User: Which surface does this 85-residue minibinder cover? Its target is an antibiotic biosynthesis monooxygenase family protein from Nocardiopsis.

Target: MLTLIITFTVTGDPDAFVEAQSAVIAHASGFPGFGGSQLHRSLTDPNTYVEVVEWADADAHRAAVADPDFRLRLGEMARHVTASSDRFEPIGAH

Starting binder: SREELYEELQELLDELAEAKSIEEAEEIAEEIEELLEENGIEVDIVVGRREKEGGSGPNFLLLLIPYSPPARMVQAMVNEWNRRQ

Predicted complex (target, then binder):
């Protein structure tokens, strides 16, 4: 299990960002190994969002990023934000 | 060297600022990926289009997806460049 945590800083219209991010996730949900996502809005900074995404493994995530249509969606989102991300592995019991 | 890497990266970003087509922008992004790979830095780079209404400034932006700790530093540099456009 791979957890991707992305911090978005919106540089334009937040509604446009959310719409574009929704399209990215809709496309991502069709790839093998996609495990779901949740977008969060900061309660203290209206331009900060955090997304937590689950992938079966790193190969599944990279394969999705290699897809031209997914890259197109990512490119459309990019005009609205800066993004800082990292990859995590679960370490706790549930 | 790391200083030489950053100078070359800045030169490629300057070229990107002048790109007139998605094909040019994709070629420059590939050059950036190759530069980073030669320096042991693994990333994916996605080109984003900037909408223009007869305005000035670059036609394209970059979204960098880091796969290693050095790549996260490069991501921060690219994010700063994107903001300044």
């Amino acid at each position: 299990m791979l957890t991707l945590i992305i911090t978005f800083t919106v540089t334009g219209d937040p509604d446009a960002f959310v719409e574009a991010q929704s399209a990215v996730i809709a496309h991502a949900s069709g790839f093998p190994g996609f495990g779901g996502s949740q977008l969060h809005r900061s309660l203290t900074d209206p331009n900060t969002y955090v997304e937590v995404v689950e992938w079966a493994d790193a190969d599944a995530h990279r394969a999705a990023v290699a897809d031209p249509d997914f890259r197109l969606r990512l490119g459309e989102m990019a005009r609205h934000v800066t993004a800082s991300s990292d990859r995590f592995e679960p370490i706790g019991a549930h | 060297s790391r200083e030489e890497l950053y100078e070359e990266l800045q030169e490629l970003l300057d070229e990107l600022a002048e790109a007139k087509s998605i094909e040019e922008a994709e070629e420059i992004a590939e050059e950036i990926e190759e530069l980073l790979e030669e320096n042991g830095i693994e990333v994916d780079i996605v080109v984003g289009r900037r909408e223009k209404e007869g305005g000035s400034g670059p036609n394209f932006l970059l979204l960098l997806i880091p796969y290693s700790p050095p790549a996260r530093m490069v991501q921060a540099m690219v994010n700063e460049w994107n903001r300044r456009q």

Model: It covers a helical stretch of the target and the strand that follows. The binder's two strands lie against the helical part, and its third helix meets the target strand. All structures and binding outcomes here are computational estimates, and none has been measured. Each variant is compared with the parent, meaning the best design so far.

User: Binder I45, in the first strand, hydrogen-bonds through its backbone to target R71. Would ordering I45D give me a better binder than I have now?

Model: No, a far worse binder is predicted. The variant has no reliable bound arrangement. Aspartate could make the same backbone bond, so the trouble may be a charge where the binder needs hydrophobic packing.

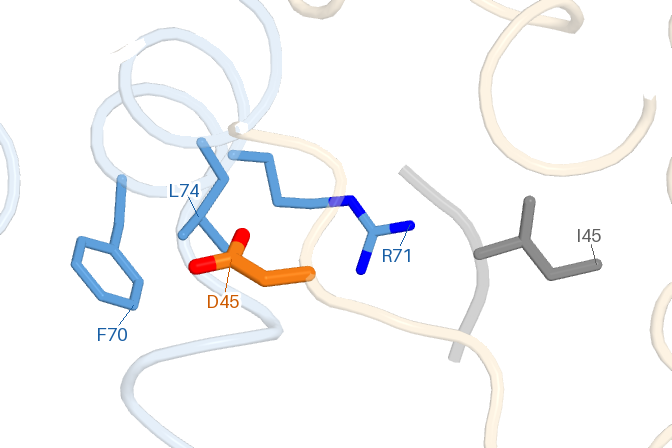
I45D laid onto the parent's pose near target F70, R71 and L74, with the old side chain gray, the new one orange and target residues blue. The close-ups each come from a single predicted structure, whose polar contacts are dashed; only those that persist from model to model count as bonds in the text.

User: Binder N82, in the third helix, makes no consistent target contact. Could N82A cost the binder some of its grip?

Model: No, the predicted grip tightens, and this becomes the parent. The alanine only grazes target T82, while the backbone of binder R49 gains a hydrogen bond to target R79. The benefit may be indirect, through a small change in how the binder sits.

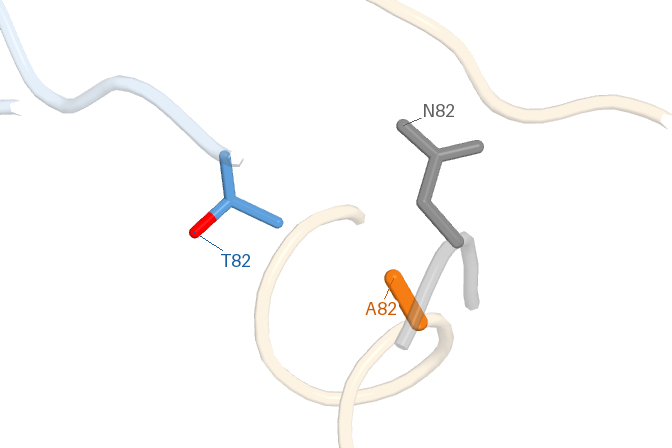
N82A beside target T82.

User: Binder I65, in the second strand, rests against target V65. Would I65T help or hurt the interaction?

Model: It is predicted to hurt badly, with no convincing docked position. Threonine is smaller and more polar, so it probably cannot sustain the hydrophobic contact with that valine.

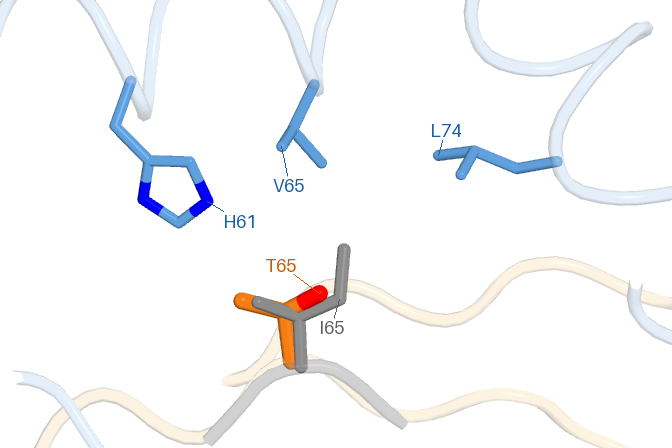
I65T with target H61, V65 and L74.

User: Binder D44, in the first strand, touches target V65 and forms a salt bridge with target R71. Is D44L likely to make the binder stickier?

Model: No, it is expected to be much less sticky, and its placement on the target becomes uncertain. Leucine cannot pair with arginine's charge, which is a likely cause.

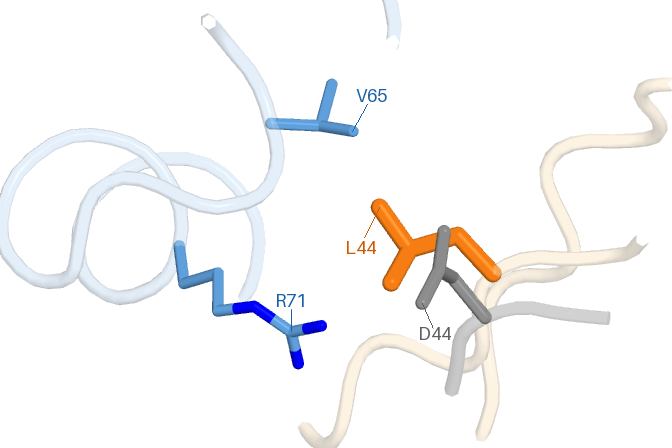
D44L with target V65 and R71.

User: Binder A82 just brushes target T82. Does the A82W variant lose affinity?

Model: No, predicted affinity is preserved. Tryptophan lies against target T82, and binder L63 gains contact with target A78. The added packing brings no clear benefit, so the parent keeps alanine.

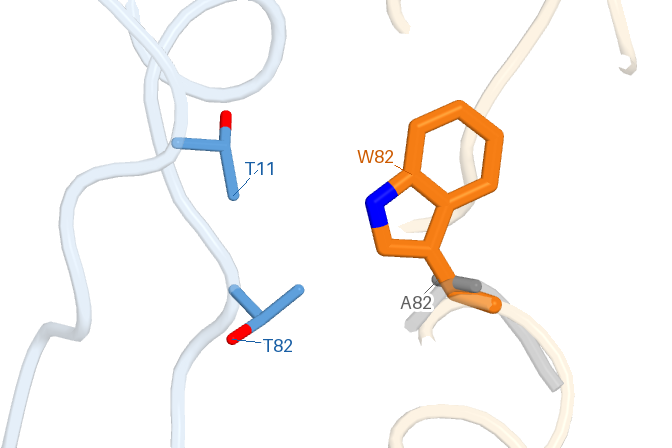
A82W with target T11 and T82.

User: Binder E51, in a loop, lies against target R79 and forms a salt bridge with it. Does E51P leave binding intact?

Model: No, it impairs predicted binding. Proline still touches target R79, but the salt bridge is gone. Losing the charge may be responsible, as may proline's rigid backbone and missing amide hydrogen.

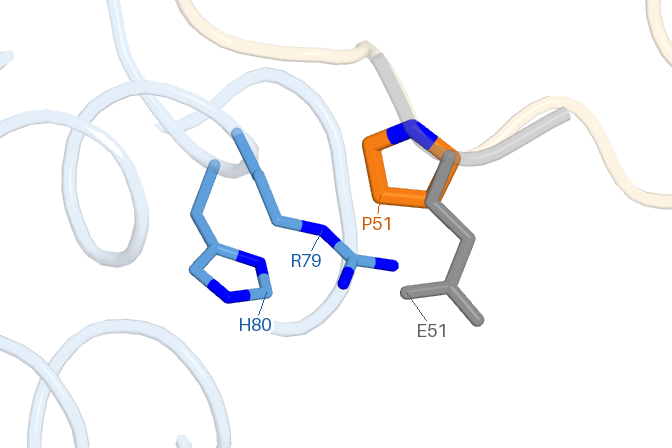
E51P with target R79 and H80.

User: Binder L61, in the second strand, makes only glancing contact with target A78. Would ordering L61N give me a better binder?

Model: Yes, a better binder is predicted, and L61N joins N82A in the parent. Asparagine hydrogen-bonds to target T11 and to the target backbone at A78, R79 and V81. Binder E51 gains a hydrogen bond to target H80 but stops packing against target R79, and binder Q75 loses its bond to the backbone of target A83. The small amide probably satisfies polar groups that leucine cannot.

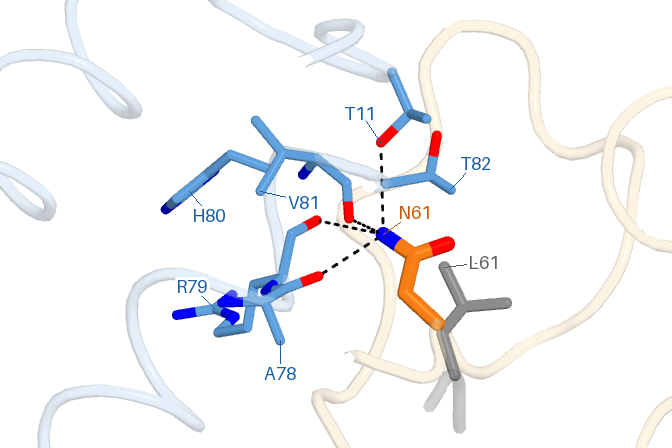
L61N among target T11, A78, R79, H80, V81 and T82.

User: Binder Q75, in the third helix, sits against target S84 and hydrogen-bonds to target S85, including its backbone. Could Q75M cost the binder some grip?

Model: Yes, the modelled grip loosens. Methionine only skims both serines. Binder R50 gains packing with target T11, and binder N61 with target V81 and T82. However, binder D44 parts from target V65, and binder I45 and R49 lose their backbone bonds to target R71 and R79. The target strand seems to need a hydrogen-bonding partner here.

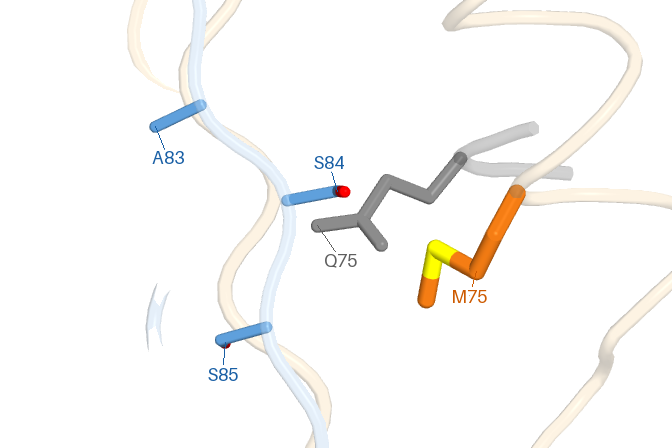
Q75M with target A83, S84 and S85.

User: Binder R50, in a loop, lightly touches target T11 and R79. Would R50Y help or hurt?

Model: Hurt, according to the prediction. Tyrosine leans on target R79, and binder Q75 regains its bond to the backbone of target A83. But binder E51 loses its hydrogen bonds to target R79 and H80, and binder N61 loses its bond to target T11. Fitting the ring may pull the loop out of this polar network.

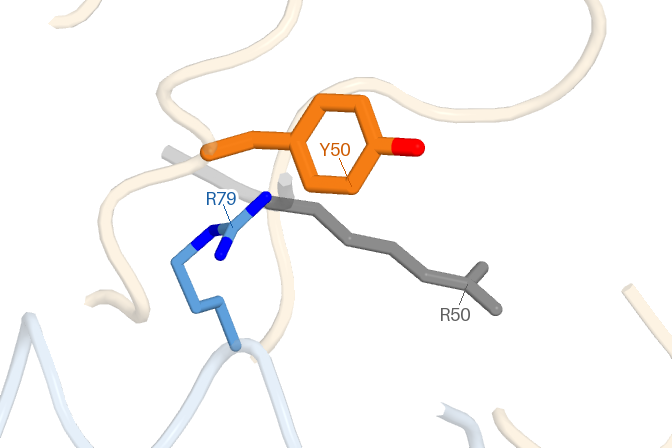
R50Y near target R79, with the old binder laid onto the new pose.

User: The parent's Q75 still engages target S84 and S85. Is Q75N likely to make the binder stickier?

Model: No, predicted binding is about unchanged, so glutamine stays. Asparagine hydrogen-bonds to the backbone of target A83 instead, and binder R50 settles against target T11. Unlike methionine, either amide can bond to the target strand, which may be why both serve.

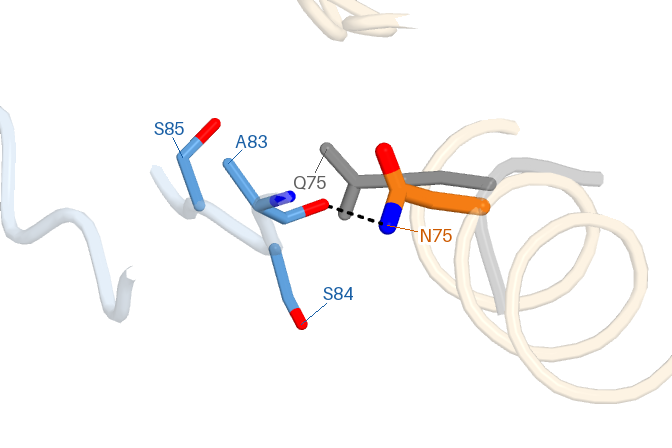
Q75N with target A83, S84 and S85.

User: Binder V46, in the first strand, packs against target L74. Does the V46Q variant lose affinity?

Model: Yes, affinity is predicted to fall. Glutamine reaches target R71 as well as L74, and binder R50 meets target T11, but the backbone bond from binder I45 to target R71 disappears. A flexible polar side chain probably suits the neighboring leucine poorly and may support the strand less well.

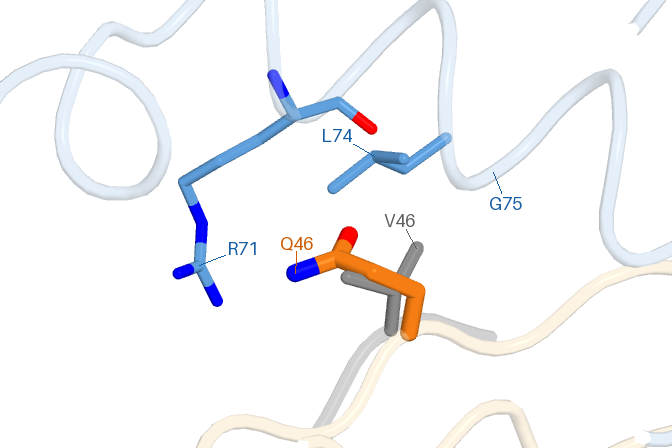
V46Q with target R71, L74 and G75.

User: Binder E51 now shares a backbone-to-backbone hydrogen bond with target R79 and also bonds to target H80. Does E51D leave binding intact?

Model: Yes, computed binding is essentially untouched, and the parent keeps glutamate. Aspartate retains the backbone bond but loses the one to target H80, which therefore looks dispensable. Unlike proline, it preserves both the charge and an ordinary backbone.

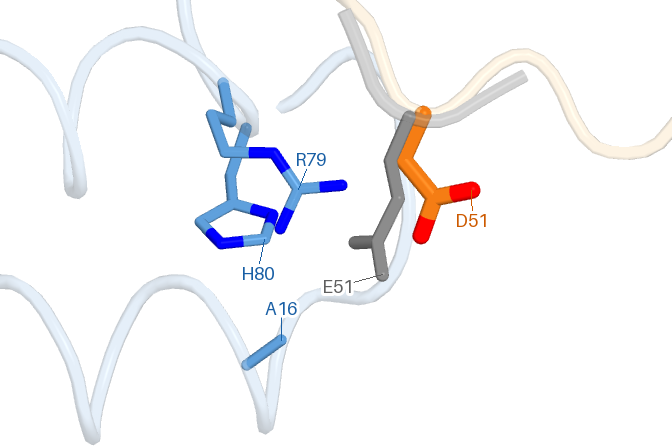
E51D with target A16, R79 and H80.

User: Binder N79, in the third helix, hydrogen-bonds to the backbone of target A83. Would ordering N79Q give me a better binder?

Model: No, an equivalent binder is predicted, so asparagine stays. Glutamine trades that bond for packing against target S84. Binder Q75 also gains a hydrogen bond to that serine, and binder R50 contacts target T11. The gains and the loss seem to cancel.

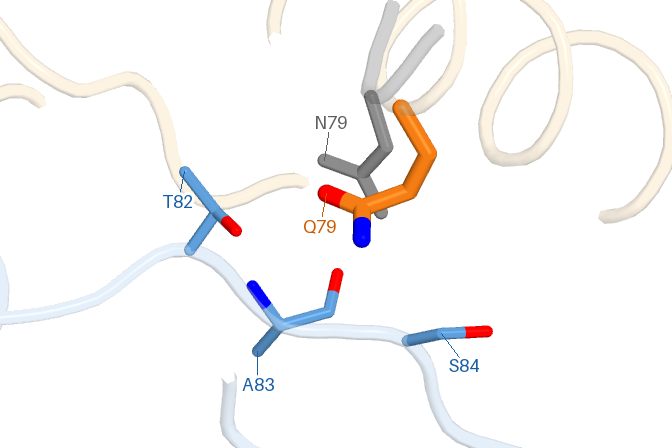
N79Q with target T82, A83 and S84.

User: Binder D44 still touches target V65 and pairs with target R71. Could D44E cost the binder some grip?

Model: Yes, the grip is expected to loosen. Glutamate keeps both the packing and the salt bridge, so the contacts do not explain the loss. Taken with D44L, it suggests that length matters here as well as charge.

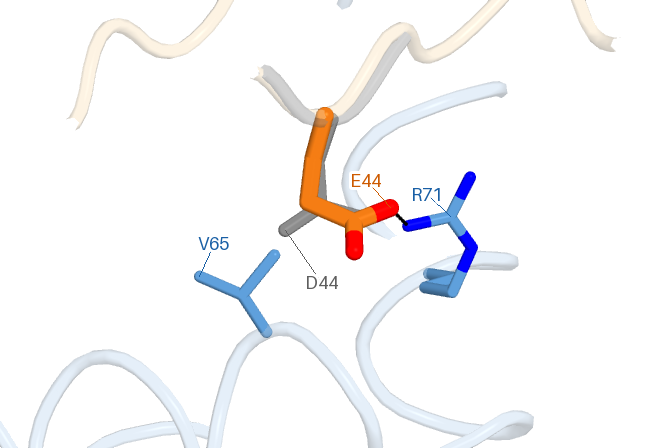
D44E with target V65 and R71.

User: Binder N61 hydrogen-bonds to target T11 and the target backbone at A78, R79 and V81. Would N61W help or hurt?

Model: It hurts predicted binding severely. Tryptophan makes none of those bonds and only grazes target A78 and V81, although binder Q75 recovers its bond to the backbone of target A83. As with leucine, a bulkier, largely hydrophobic side chain seems ill suited to this polar site.

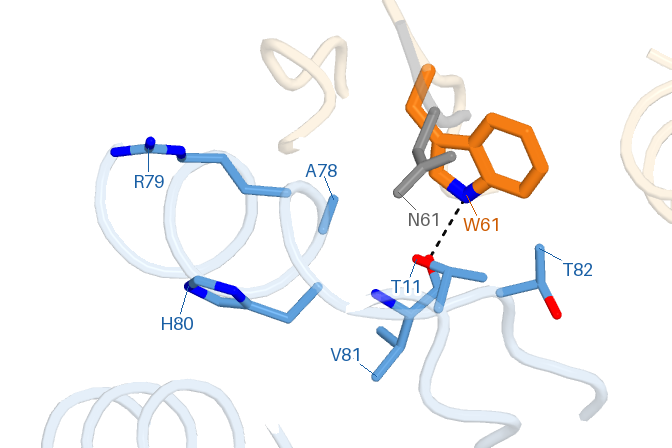
N61W among target T11, A78, R79, H80, V81 and T82.

User: The parent's V46 still rests on target L74. Is V46I likely to make the binder stickier?

Model: Yes, it is predicted to be stickier, and the substitution is kept. Isoleucine contacts target R71 and L74, and binder R50 packs against target T11. The glutamine variant makes those contacts too, but here the backbone bond from binder I45 survives. Isoleucine probably adds reach while keeping valine's hydrophobic, strand-favoring character.

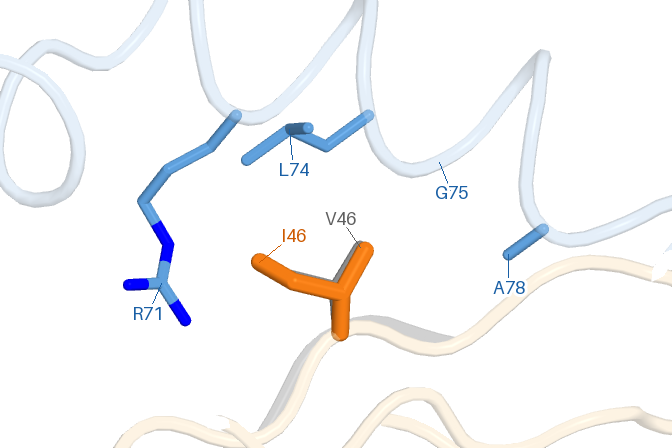
V46I with target R71, L74, G75 and A78.

User: Which design comes out best overall?

Model: The one carrying N82A, L61N and V46I. It is predicted to bind far better than the starting design, and its interface is modelled with confidence.

Final binder: SREELYEELQELLDELAEAKSIEEAEEIAEEIEELLEENGIEVDIIVGRREKEGGSGPNFNLLLIPYSPPARMVQAMVNEWARRQ

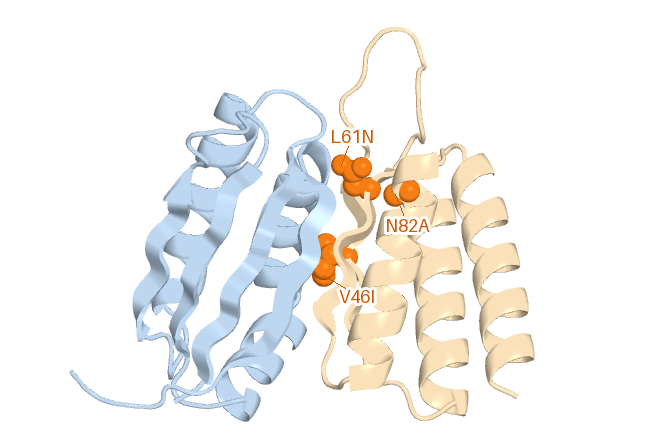
The whole final complex, with the target pale blue, the binder pale orange and the side chains that differ from the start as orange spheres.

User: What does this target want from a binder?

Model: Against the helical stretch, the predictions favor branched hydrophobic side chains, with binder I65 on target V65 and binder I46 on target L74 and R71. They also favor keeping binder I45 and a short acid, binder D44, paired with target R71.

Where the target offers its backbone, they favor amides: asparagine at binder position 61, and glutamine or asparagine at 75. Either amide serves at binder position 79, either acid at 51, and alanine or tryptophan at 82. Binder E33, E42 and R72 form modelled salt bridges with target R71, R62 and D86, respectively, and binder L63 and Y67 add packing, but no variant tests these positions.

In the binder, the predictions argue against aspartate at 45, polar replacements at 46 and 65, lengthening or neutralizing D44, hydrophobic replacements at 61 and 75, and tyrosine at 50 or proline at 51 in the loop.